Client: The target is bacterial Ribonuclease Y: MKRLTNLENIANSFSGVERSYAISAGREIRIFVHPEKIDDLRAFQLAKEMARKIESELKYPGEIKVNVIRETRAVEYAK

The starting antibody Fv is: VH: QVQLQESGAELVRPGASVKLSCKASGYSFTFYAINWVKQRPGQGLEWIGNIYPYNGDTNYNQKFKDKATLTVDKSSNTAYIQLSSPTSEDSAVYYCTRRGSKGLYWGQGTTLTVSA VL: DIQLTQSPALMSASPGEKVTMTCSASSSVSNIYWYQQKPRSSPKPWIYLASNLASGVPARFSGSGSGTSYSLTISSMEAEDAATYYCQQFSSEPLTFGGGTKLELK

A model of the two together, with the target as the first chain:
Amino acid sequence: MKRLTNLENIANSFSGVERSYAISAGREIRIFVHPEKIDDLRAFQLAKEMARKIESELKYPGEIKVNVIRETRAVEYAK
Amino acid sequence: QVQLQESGAELVRPGASVKLSCKASGYSFTFYAINWVKQRPGQGLEWIGNIYPYNGDTNYNQKFKDKATLTVDKSSNTAYIQLSSPTSEDSAVYYCTRRGSKGLYWGQGTTLTVSA
Amino acid sequence: DIQLTQSPALMSASPGEKVTMTCSASSSVSNIYWYQQKPRSSPKPWIYLASNLASGVPARFSGSGSGTSYSLTISSMEAEDAATYYCQQFSSEPLTFGGGTKLELK
């Protein structure tokens, strides 16, 4: 509830984040980034920095998985 | 502590380009966009655009696309806004901001006065 | 673009009065943020995620709402509450602010 919304709001404060979803009762946050703004190296750096920020701003039992997802799609048609 | 320290007040003549600065401290500069917001005397707040310091990507409010140019200097943790061909309509307080989890962090604002 | 409309633009309240101001969005937003601004000062974070008080904000303040309709309430006006209040959204770019509600001490 408020913890899940706060978790998503921390992730959404980072630049390049398109959307984020807290799942598994807040034990995981999935962060979808704009692939044209965030390259693979930056996605890795973002996951590390987001994890540090979540740890510093929130109190929670156990661990939270921070999952940064960068998706690029290629589409073509068979004629 | 997140701090955004803006440059001092400016008085310019119409047409004389001006560049305002915003020095950031207390956080990892390249992970968060810097936004610029305009406030004219007795009026509301307008978002000008933002810049992502990691790669210099900018997004502009269409209204300001031909007026403002946003840049950064990563080595000094400083963001800049340059205003081209200023007119009296550009006289305002200019804020730099950064998104946080509890809303925007704000600089102290820079007053720009464009005098005839 | 998501337009935020604040109402009223200007209001007065005596000490002890309940104050309510509104922020209407032209399309649904996920959350609204409120800022308090006094003359010659930058806006200060006041309410975040529609209903959470920022640090140092007196408990007499509250926020509520969802979707397109949000409000800020002061349960009992105090002189220090005289200021302009702005709502703001992060749901889409351009980022937008309401036009402000200027609250004066009567």
């Amino acid at each position: 509830m408020k913890r899940l919304t706060n978790l998503e709001n921390i992730a959404n404060s980072f630049s390049g984040v398109e959307r984020s979803y807290a799942i598994s009762a807040g034990r995981e946050i999935r962060i979808f980034v704009h692939p044209e703004k965030i390259d693979d190296l930056r996605a890795f750096q973002l996951a590390k920095e987001m994890a540090r920020k979540i740890e510093s701003e929130l109190k929670y039992p156990g661990e939270i998985k921070v999952n940064v997802i960068r998706e690029t799609r290629a589409v073509e048609y068979a004629k | 502590q997140v701090q955004l320290q803006e440059s001092g007040a400016e008085l310019v003549r119409p047409g004389a380009s001006v560049k305002l600065s915003c020095k950031a401290s207390g956080y990892s500069f390249t992970f968060y966009a810097i936004n610029w917001v305009k406030q004219r005397p007795g009026q509301g707040l307008e978002w000008i655009g933002n810049i992502y310091p990691y790669n210099g990507d900018t997004n502009y409010n269409q209204k300001f696309k031909d007026k403002a140019t946003l840049t950064v200097d990563k080595s000094s943790n400083t963001a800049y806004i340059q205003l081209s061909s200023p007119t009296s309509e550009d006289s305002a307080v200019y804020y730099c901001t950064r998104r946080g989890s509890k809303g925007l962090y704000w600089g102290q604002g820079t007053t720009l006065t464009v005098s005839a | 673009d998501i337009q935020l409309t604040q109402s009223p633009a200007l209001m007065s309240a005596s000490p002890g009065e309940k104050v309510t101001m509104t922020c209407s969005a032209s399309s649904s937003v996920s959350n609204i943020y409120w800022y308090q601004q006094k003359p010659r000062s930058s806006p200060k974070p006041w309410i975040y995620l529609a209903s959470n008080l920022a640090s140092g904000v007196p408990a007499r303040f509250s926020g509520s709402g969802s979707g397109t309709s949000y409000s800020l309430t002061i349960s009992s006006m105090e002189a220090e509450d005289a200021a302009t209040y702005y709502c703001q959204q992060f749901s889409s770019e351009p980022l937008t602010f309401g036009g402000g509600t200027k609250l004066e001490l009567k």

Consultant: All structures and changes in binding here are predictions, not measurements.

Client: Numbering sequentially along each chain, the first mutant has Y to V at VH position 32, A to Y at VH position 33 and L to I at VL position 49. VH Y32 rests on target S13 and F14, VH A33 grazes target S15, and VL L49 lies against target T5 and N9. Does binding improve over the starting design?

Consultant: No, predicted binding declines sharply. No reliable pose emerges, so there are no new contacts to read, and none of the three substitutions can be singled out.

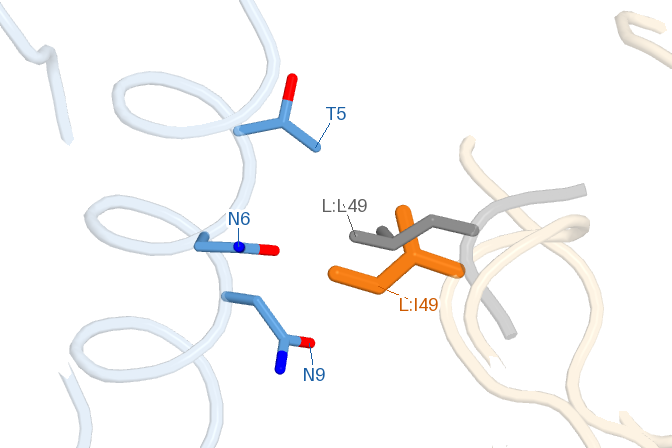
L to I at VL position 49 is shown near target T5, N6 and N9, with the old side chain gray, the new one orange and the target's residues blue. Throughout, dashed lines are the polar contacts of just the one model drawn; the text follows the consensus of the predictions, so the two can differ.

Client: Take Y to L at VH position 54 with Y to S at VL position 48. VH Y54, in CDR-H2, hydrogen-bonds to target D39 and leans on R42, while framework VL Y48 brushes target N6. Is binding better or worse?

Consultant: Far worse, by prediction, with no dependable pose. Leucine cannot make that hydrogen bond, and the framework tyrosine may support nearby loops, so either loss could matter.

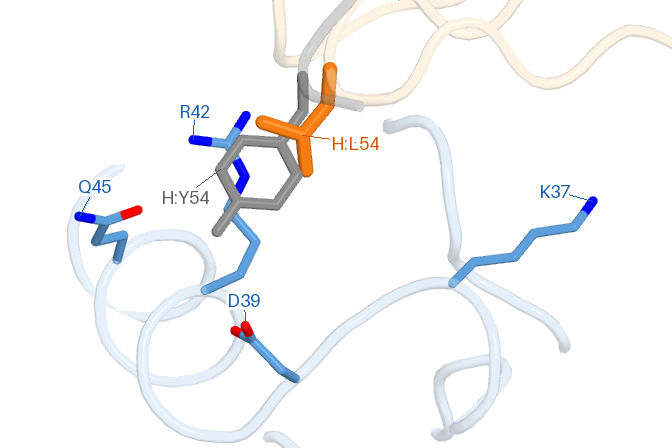
Y to L at VH position 54 is shown with target K37, D39, R42 and Q45.

Client: VH D57, also in CDR-H2, only grazes target K37. Tell me whether D to S at position 57 affects binding.

Consultant: It seems to: predicted binding improves, and this becomes the incumbent, the design to build on. Serine still grazes target K37, while VH Y54 now also settles against target D39. The benefit may be indirect, through how the loop sits.

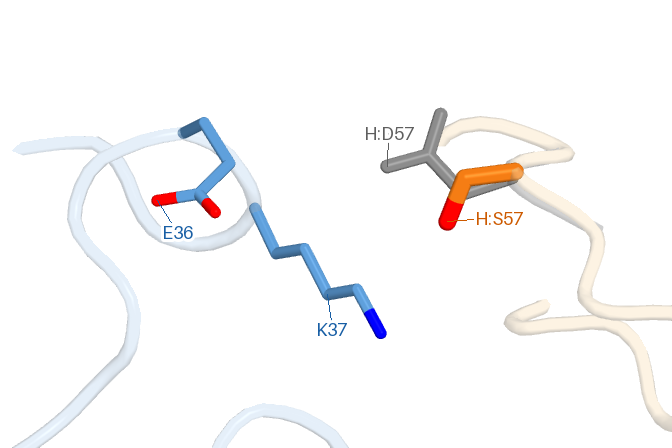
D to S at VH position 57 is shown beside target E36 and K37.

Client: In CDR-L1, neither VL S30 nor VL N31 keeps a contact with the target. Will the target be bound less tightly after S to Y at position 30 and N to R at position 31?

Consultant: No, about equally tightly in the prediction, so the incumbent stays. VL Y30 hydrogen-bonds to target E8, and VL R31 finds no lasting partner. An exposed hydrogen bond may do little more than replace one with water.

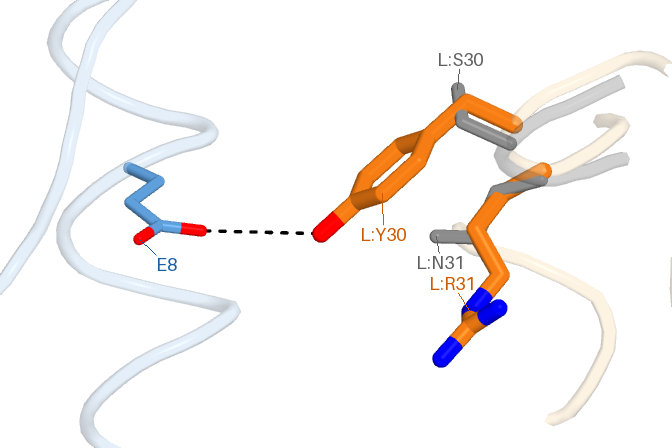
S to Y at VL position 30 and N to R at VL position 31 are shown with target E8.

Client: After Y to I at VH position 32 alone, replacing the CDR-H1 ring that lies on target S13 and F14, is binding more or less avid?

Consultant: Much less avid, the prediction suggests, and the pose is uncertain. Branched isoleucine probably cannot cover that patch as a flat ring does.

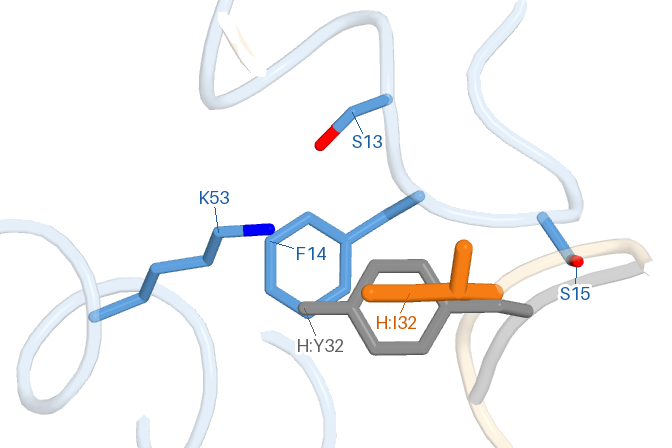
Y to I at VH position 32 is shown with target S13, F14, S15 and K53.

Client: Does Y to F at VH position 32, with S to D at VH position 57, leave binding intact? The tyrosine meets target S13 and F14, and the serine skims target K37.

Consultant: No, it impairs predicted binding. Phenylalanine keeps both contacts, and the VH A33 backbone gains a hydrogen bond to target S15. However, VH Y54 stops resting on target D39, and VH N55 loses its bond to the backbone of target K37. Undoing the helpful serine could explain the decline, so I cannot blame the missing hydroxyl.

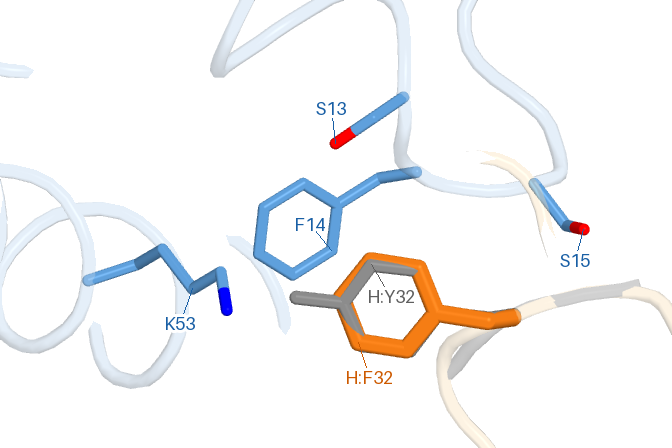
Y to F at VH position 32 is shown with target S13, F14, S15 and K53.

Client: Next are A to K at VH position 33 and Y to D at VH position 54. The alanine grazes target S15, and the tyrosine engages target D39 and R42. Is binding improved over the incumbent?

Consultant: No, it is predicted to fall steeply, without a trustworthy pose. Lysine may crowd target S15, or aspartate may be repelled by target D39.

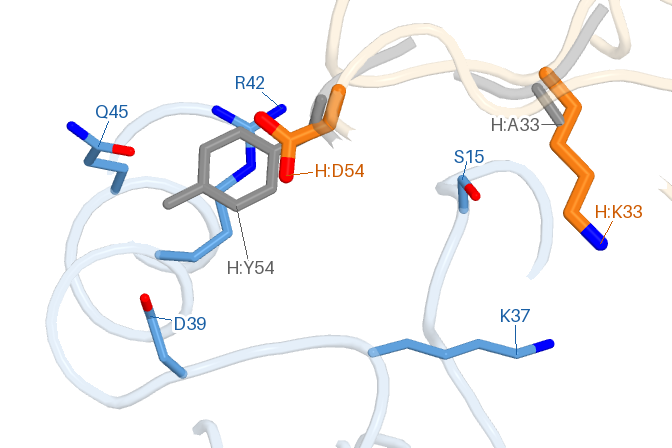
Y to D at VH position 54 and A to K at VH position 33 are shown with target S15, K37, D39, R42 and Q45.

Client: VH T30 hydrogen-bonds to target R42 through both backbone and side chain, and VH Y32 covers target S13 and F14. Do T to S at position 30 and Y to E at position 32 leave binding better or worse?

Consultant: Far worse, as computed, and no clear pose forms. Putting a charge against target F14 is a plausible cause, though the serine may contribute.

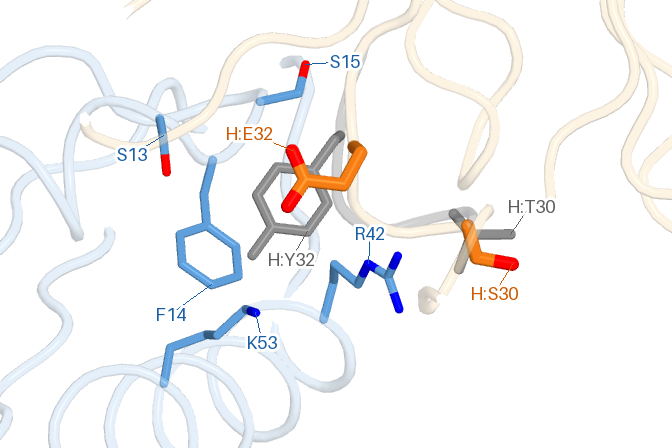
Y to E at VH position 32 and T to S at VH position 30 are laid onto the earlier design's pose, with target S13, F14, S15, R42 and K53.

Client: In CDR-H3, VH S101 touches target I10 and hydrogen-bonds to target E57 and, through its own backbone, target N9. Does S to Q at position 101 affect binding?

Consultant: It doesn't appear to in the prediction, and serine stays. Glutamine makes the same contacts, so its extra length seems to fit without adding anything.

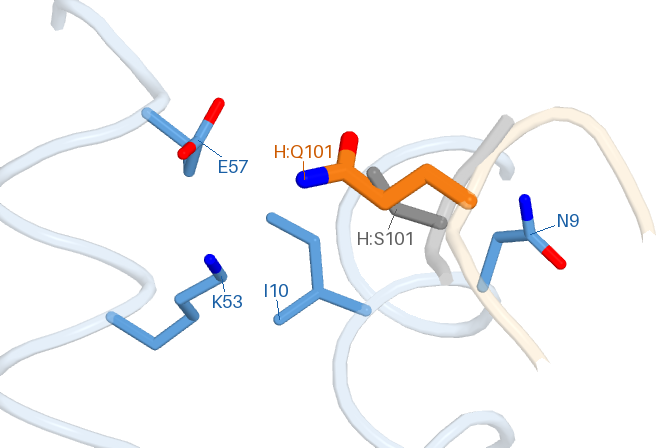
S to Q at VH position 101 is shown with target N9, I10, K53 and E57.

Client: VL Y33 in CDR-L1 hydrogen-bonds to target N9, and VL N52 in CDR-L2 to target K2. Will binding be less tight after Y to T at position 33 and N to D at position 52?

Consultant: Yes, it is expected to be far less tight, with no settled pose. Threonine may be too short to reach target N9, but its effect cannot be separated from the aspartate's.

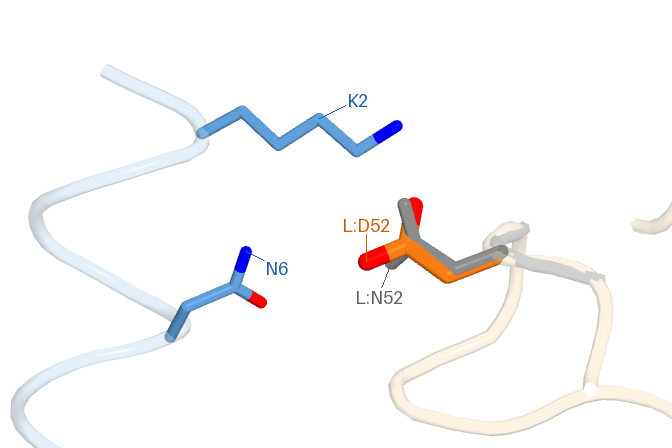
N to D at VL position 52 is laid onto the earlier design's pose, near target K2 and N6.

Client: VH Y52, in CDR-H2, lies against target S15 and I38 and hydrogen-bonds to R42. Combine Y to D at that position with S to Y at VL position 30 and N to R at VL position 31, where the old residues lack steady partners. Is binding more or less avid?

Consultant: More avid, as modelled, and all three substitutions are carried forward. VH D52 hydrogen-bonds to target S15, although VH Y54 lets go of target D39. VL Y30 brushes target T5 and E8, and VL R31 brushes T5. The VL pair was neutral alone, which points to the aspartate, by itself or together with them. Its charge may suit the nearby target K37 and R42.

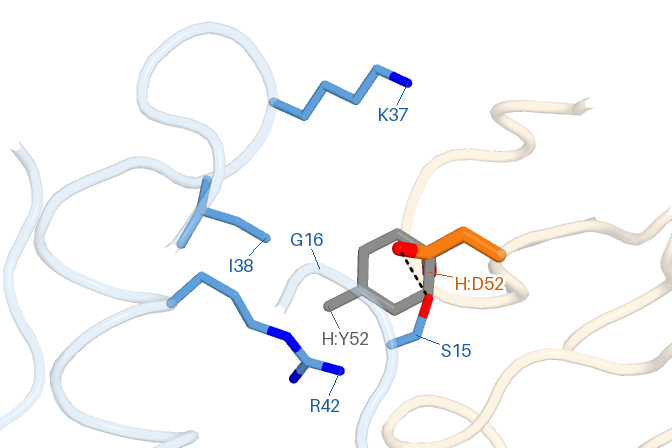
Y to D at VH position 52 is shown with target S15, G16, K37, I38 and R42.

Client: In VH, do Y to P at position 32, Y to D at position 54 and S to K at position 101 leave binding intact? On the target, the old residues contact S13 and F14; R42; and N9, I10 and E57, respectively.

Consultant: No, they severely impair predicted binding and leave the pose unresolved. Proline may distort CDR-H1, and two interface rings disappear at once, so the cause could be shared.

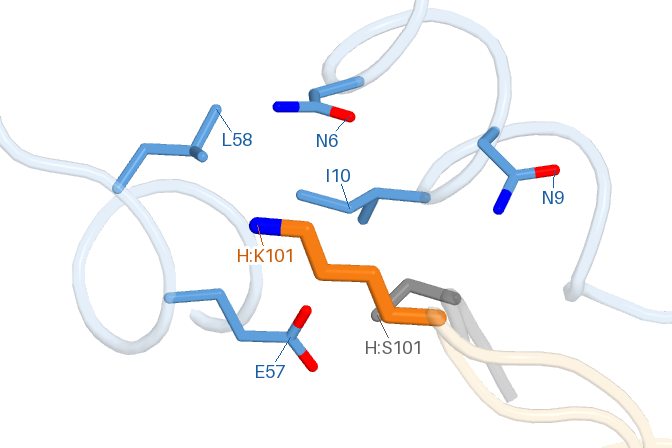
S to K at VH position 101 is laid onto the earlier design's pose, with target N6, N9, I10, E57 and L58.

Client: Consider F to D at VH position 31, S to T at VH position 101 and S to R at VL position 51. VH F31, in CDR-H1, nestles among target F14, R42, Q45, L46 and E49, with a backbone bond to S15. VH S101 meets target N9, I10 and E57, while VL S51 has no regular contact. Does this improve on the incumbent?

Consultant: No, computed binding declines greatly. VH D31 keeps the backbone bond and forms a salt bridge with target R42, but loses target Q45 and L46 and sits near the like charge of E49. VH T101 lacks the bond to target E57, VL R51 stays unengaged, and VH T30 loses a bond to target R42, though VH Y54 gains one to target Q45. Probably a salt bridge cannot replace the ring's packing, but that substitution is not isolated.

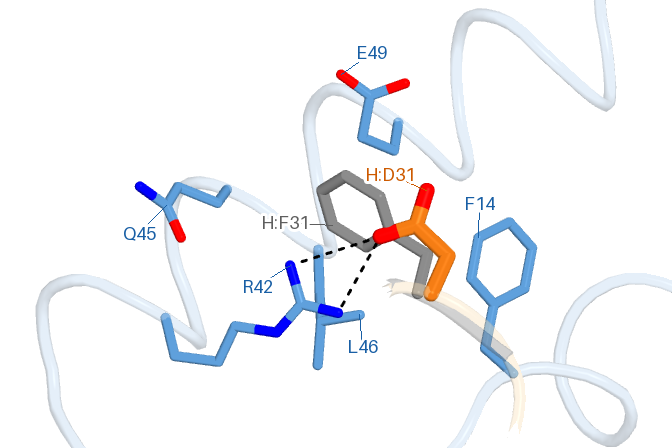
F to D at VH position 31 is shown among target F14, R42, Q45, L46 and E49.

Client: VH Y32 still rests on target S13 and F14 in the present incumbent. Does Y to I at position 32 make this design bind better or worse?

Consultant: Worse, according to the prediction. Isoleucine keeps target F14 but loses S13, and VH S101 slips off target I10. This supports the idea that the ring's breadth matters beyond its hydrophobicity.

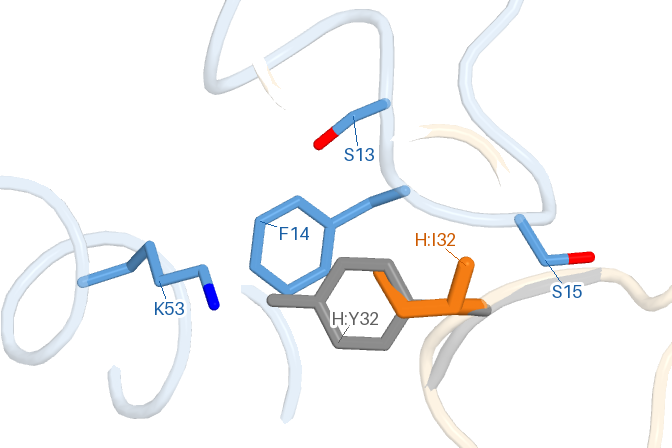
Y to I at VH position 32 is shown against target S13, F14, S15 and K53.

Client: VH K102 in CDR-H3 scarcely reaches target N9, and VL P94 in CDR-L3 has no stable contact. Tell me whether K to G at position 102 with P to L at position 94 affects binding.

Consultant: It seems to: modelled binding improves, giving a new incumbent. Neither residue gains contacts itself, but VL S92 now hydrogen-bonds to target H34, and VL E93 lies on target S15 and bonds to the G16 backbone. Removing the proline or the long lysine may let CDR-L3 settle closer, and neither can take sole credit.

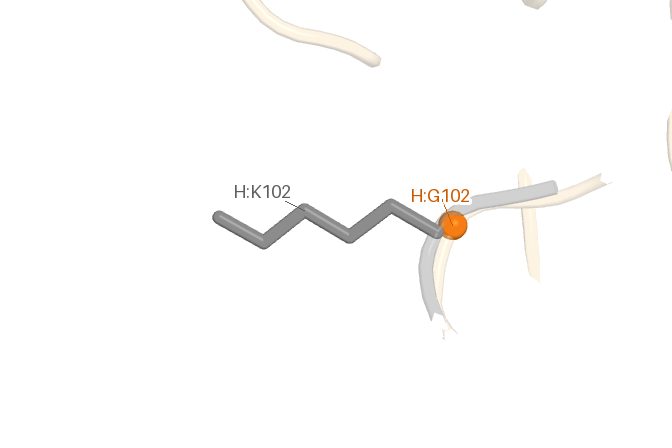
K to G at VH position 102 is shown, with no target residue near enough to draw.

Client: Will binding be less tight after F to L at VH position 31, Y to W at VH position 54 and S to T at VL position 92? The phenylalanine fills the site around target F14 and L46, the tyrosine leans on target R42, and the serine meets target E18 and H34.

Consultant: Yes, far less tight, as predicted. VL T92 merely grazes target H34, and VL E93 comes off target S15. VH L31 keeps its backbone bond but packs against only target F14 and E49, and VH T30 loses its bonds to target R42. VH W54 touches target R42 and Q45, and VH D52 gains a salt bridge to R42, but these apparently cannot offset the losses in both chains.

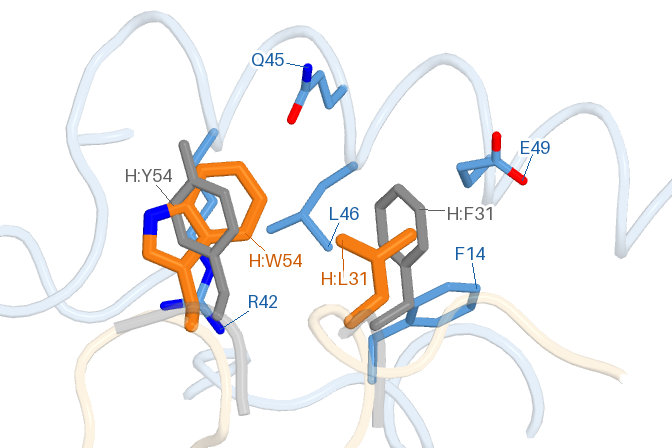
F to L at VH position 31 and Y to W at VH position 54 are shown with target F14, R42, Q45, L46 and E49.

Client: VH N59, in CDR-H2, hydrogen-bonds to target K37, and VL E93 holds target S15 and G16. After N to Q at position 59 and E to Y at position 93, is binding more or less avid?

Consultant: Less avid, it seems from the prediction. VH Q59 only skims target K37. VL Y93 rests on target G16 and H34 without the backbone bond, and VL S92 loses its bond to H34. The larger side chains probably upset closely fitted hydrogen bonds.

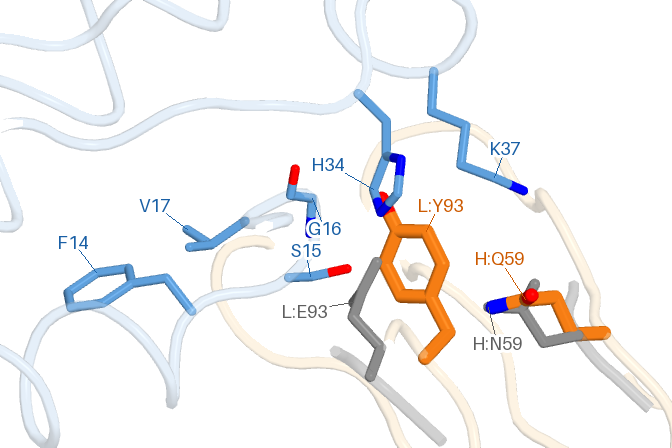
E to Y at VL position 93 and N to Q at VH position 59 are shown with target S15, G16, H34 and K37 and their neighbors.

Client: Which design is best overall?

Consultant: The incumbent, which is predicted to bind far better than the start, with a confidently modelled interface. In VH it carries Y to D at position 52, D to S at position 57 and K to G at position 102. In VL it carries S to Y at position 30, N to R at position 31 and P to L at position 94.

Its sequence is: VH: QVQLQESGAELVRPGASVKLSCKASGYSFTFYAINWVKQRPGQGLEWIGNIDPYNGSTNYNQKFKDKATLTVDKSSNTAYIQLSSPTSEDSAVYYCTRRGSGGLYWGQGTTLTVSA VL: DIQLTQSPALMSASPGEKVTMTCSASSSVYRIYWYQQKPRSSPKPWIYLASNLASGVPARFSGSGSGTSYSLTISSMEAEDAATYYCQQFSSELLTFGGGTKLELK

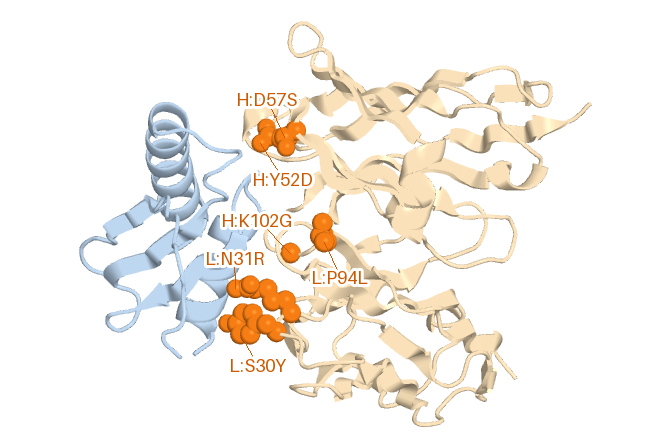
The whole final complex is shown with the target pale blue, the binder pale orange and the side chains that differ from the start as orange spheres.

Client: What does this target want from a binder?

Consultant: The predictions favor aromatic rings at VH positions 31 and 32, around target F14, with the cleanest evidence at position 32. Beside them, VH T30 and Y54 hold target R42. Small polar residues suit CDR-H2: aspartate at VH position 52 for target S15, serine at 57, and asparagines at 55 and 59 for target K37.

Along the target's first helix, the favored design uses VH R99 and S101, where glutamine also serves, with VL Y30, Y33, L49 and N52, mostly through hydrogen bonds. VL S92 and E93 add bonds to target H34 and G16 when VH G102 and VL L94 are present together.

The predictions argue against isoleucine at VH position 32. They also disfavor mutants that remove the ring at VH position 31 or 54 or VL position 33, enlarge VH A33, or add bulk at VH position 59 or VL positions 92 and 93, though those substitutions appear only in combinations. Overall, they favor keeping the CDR-H1 rings and refining the loops around them.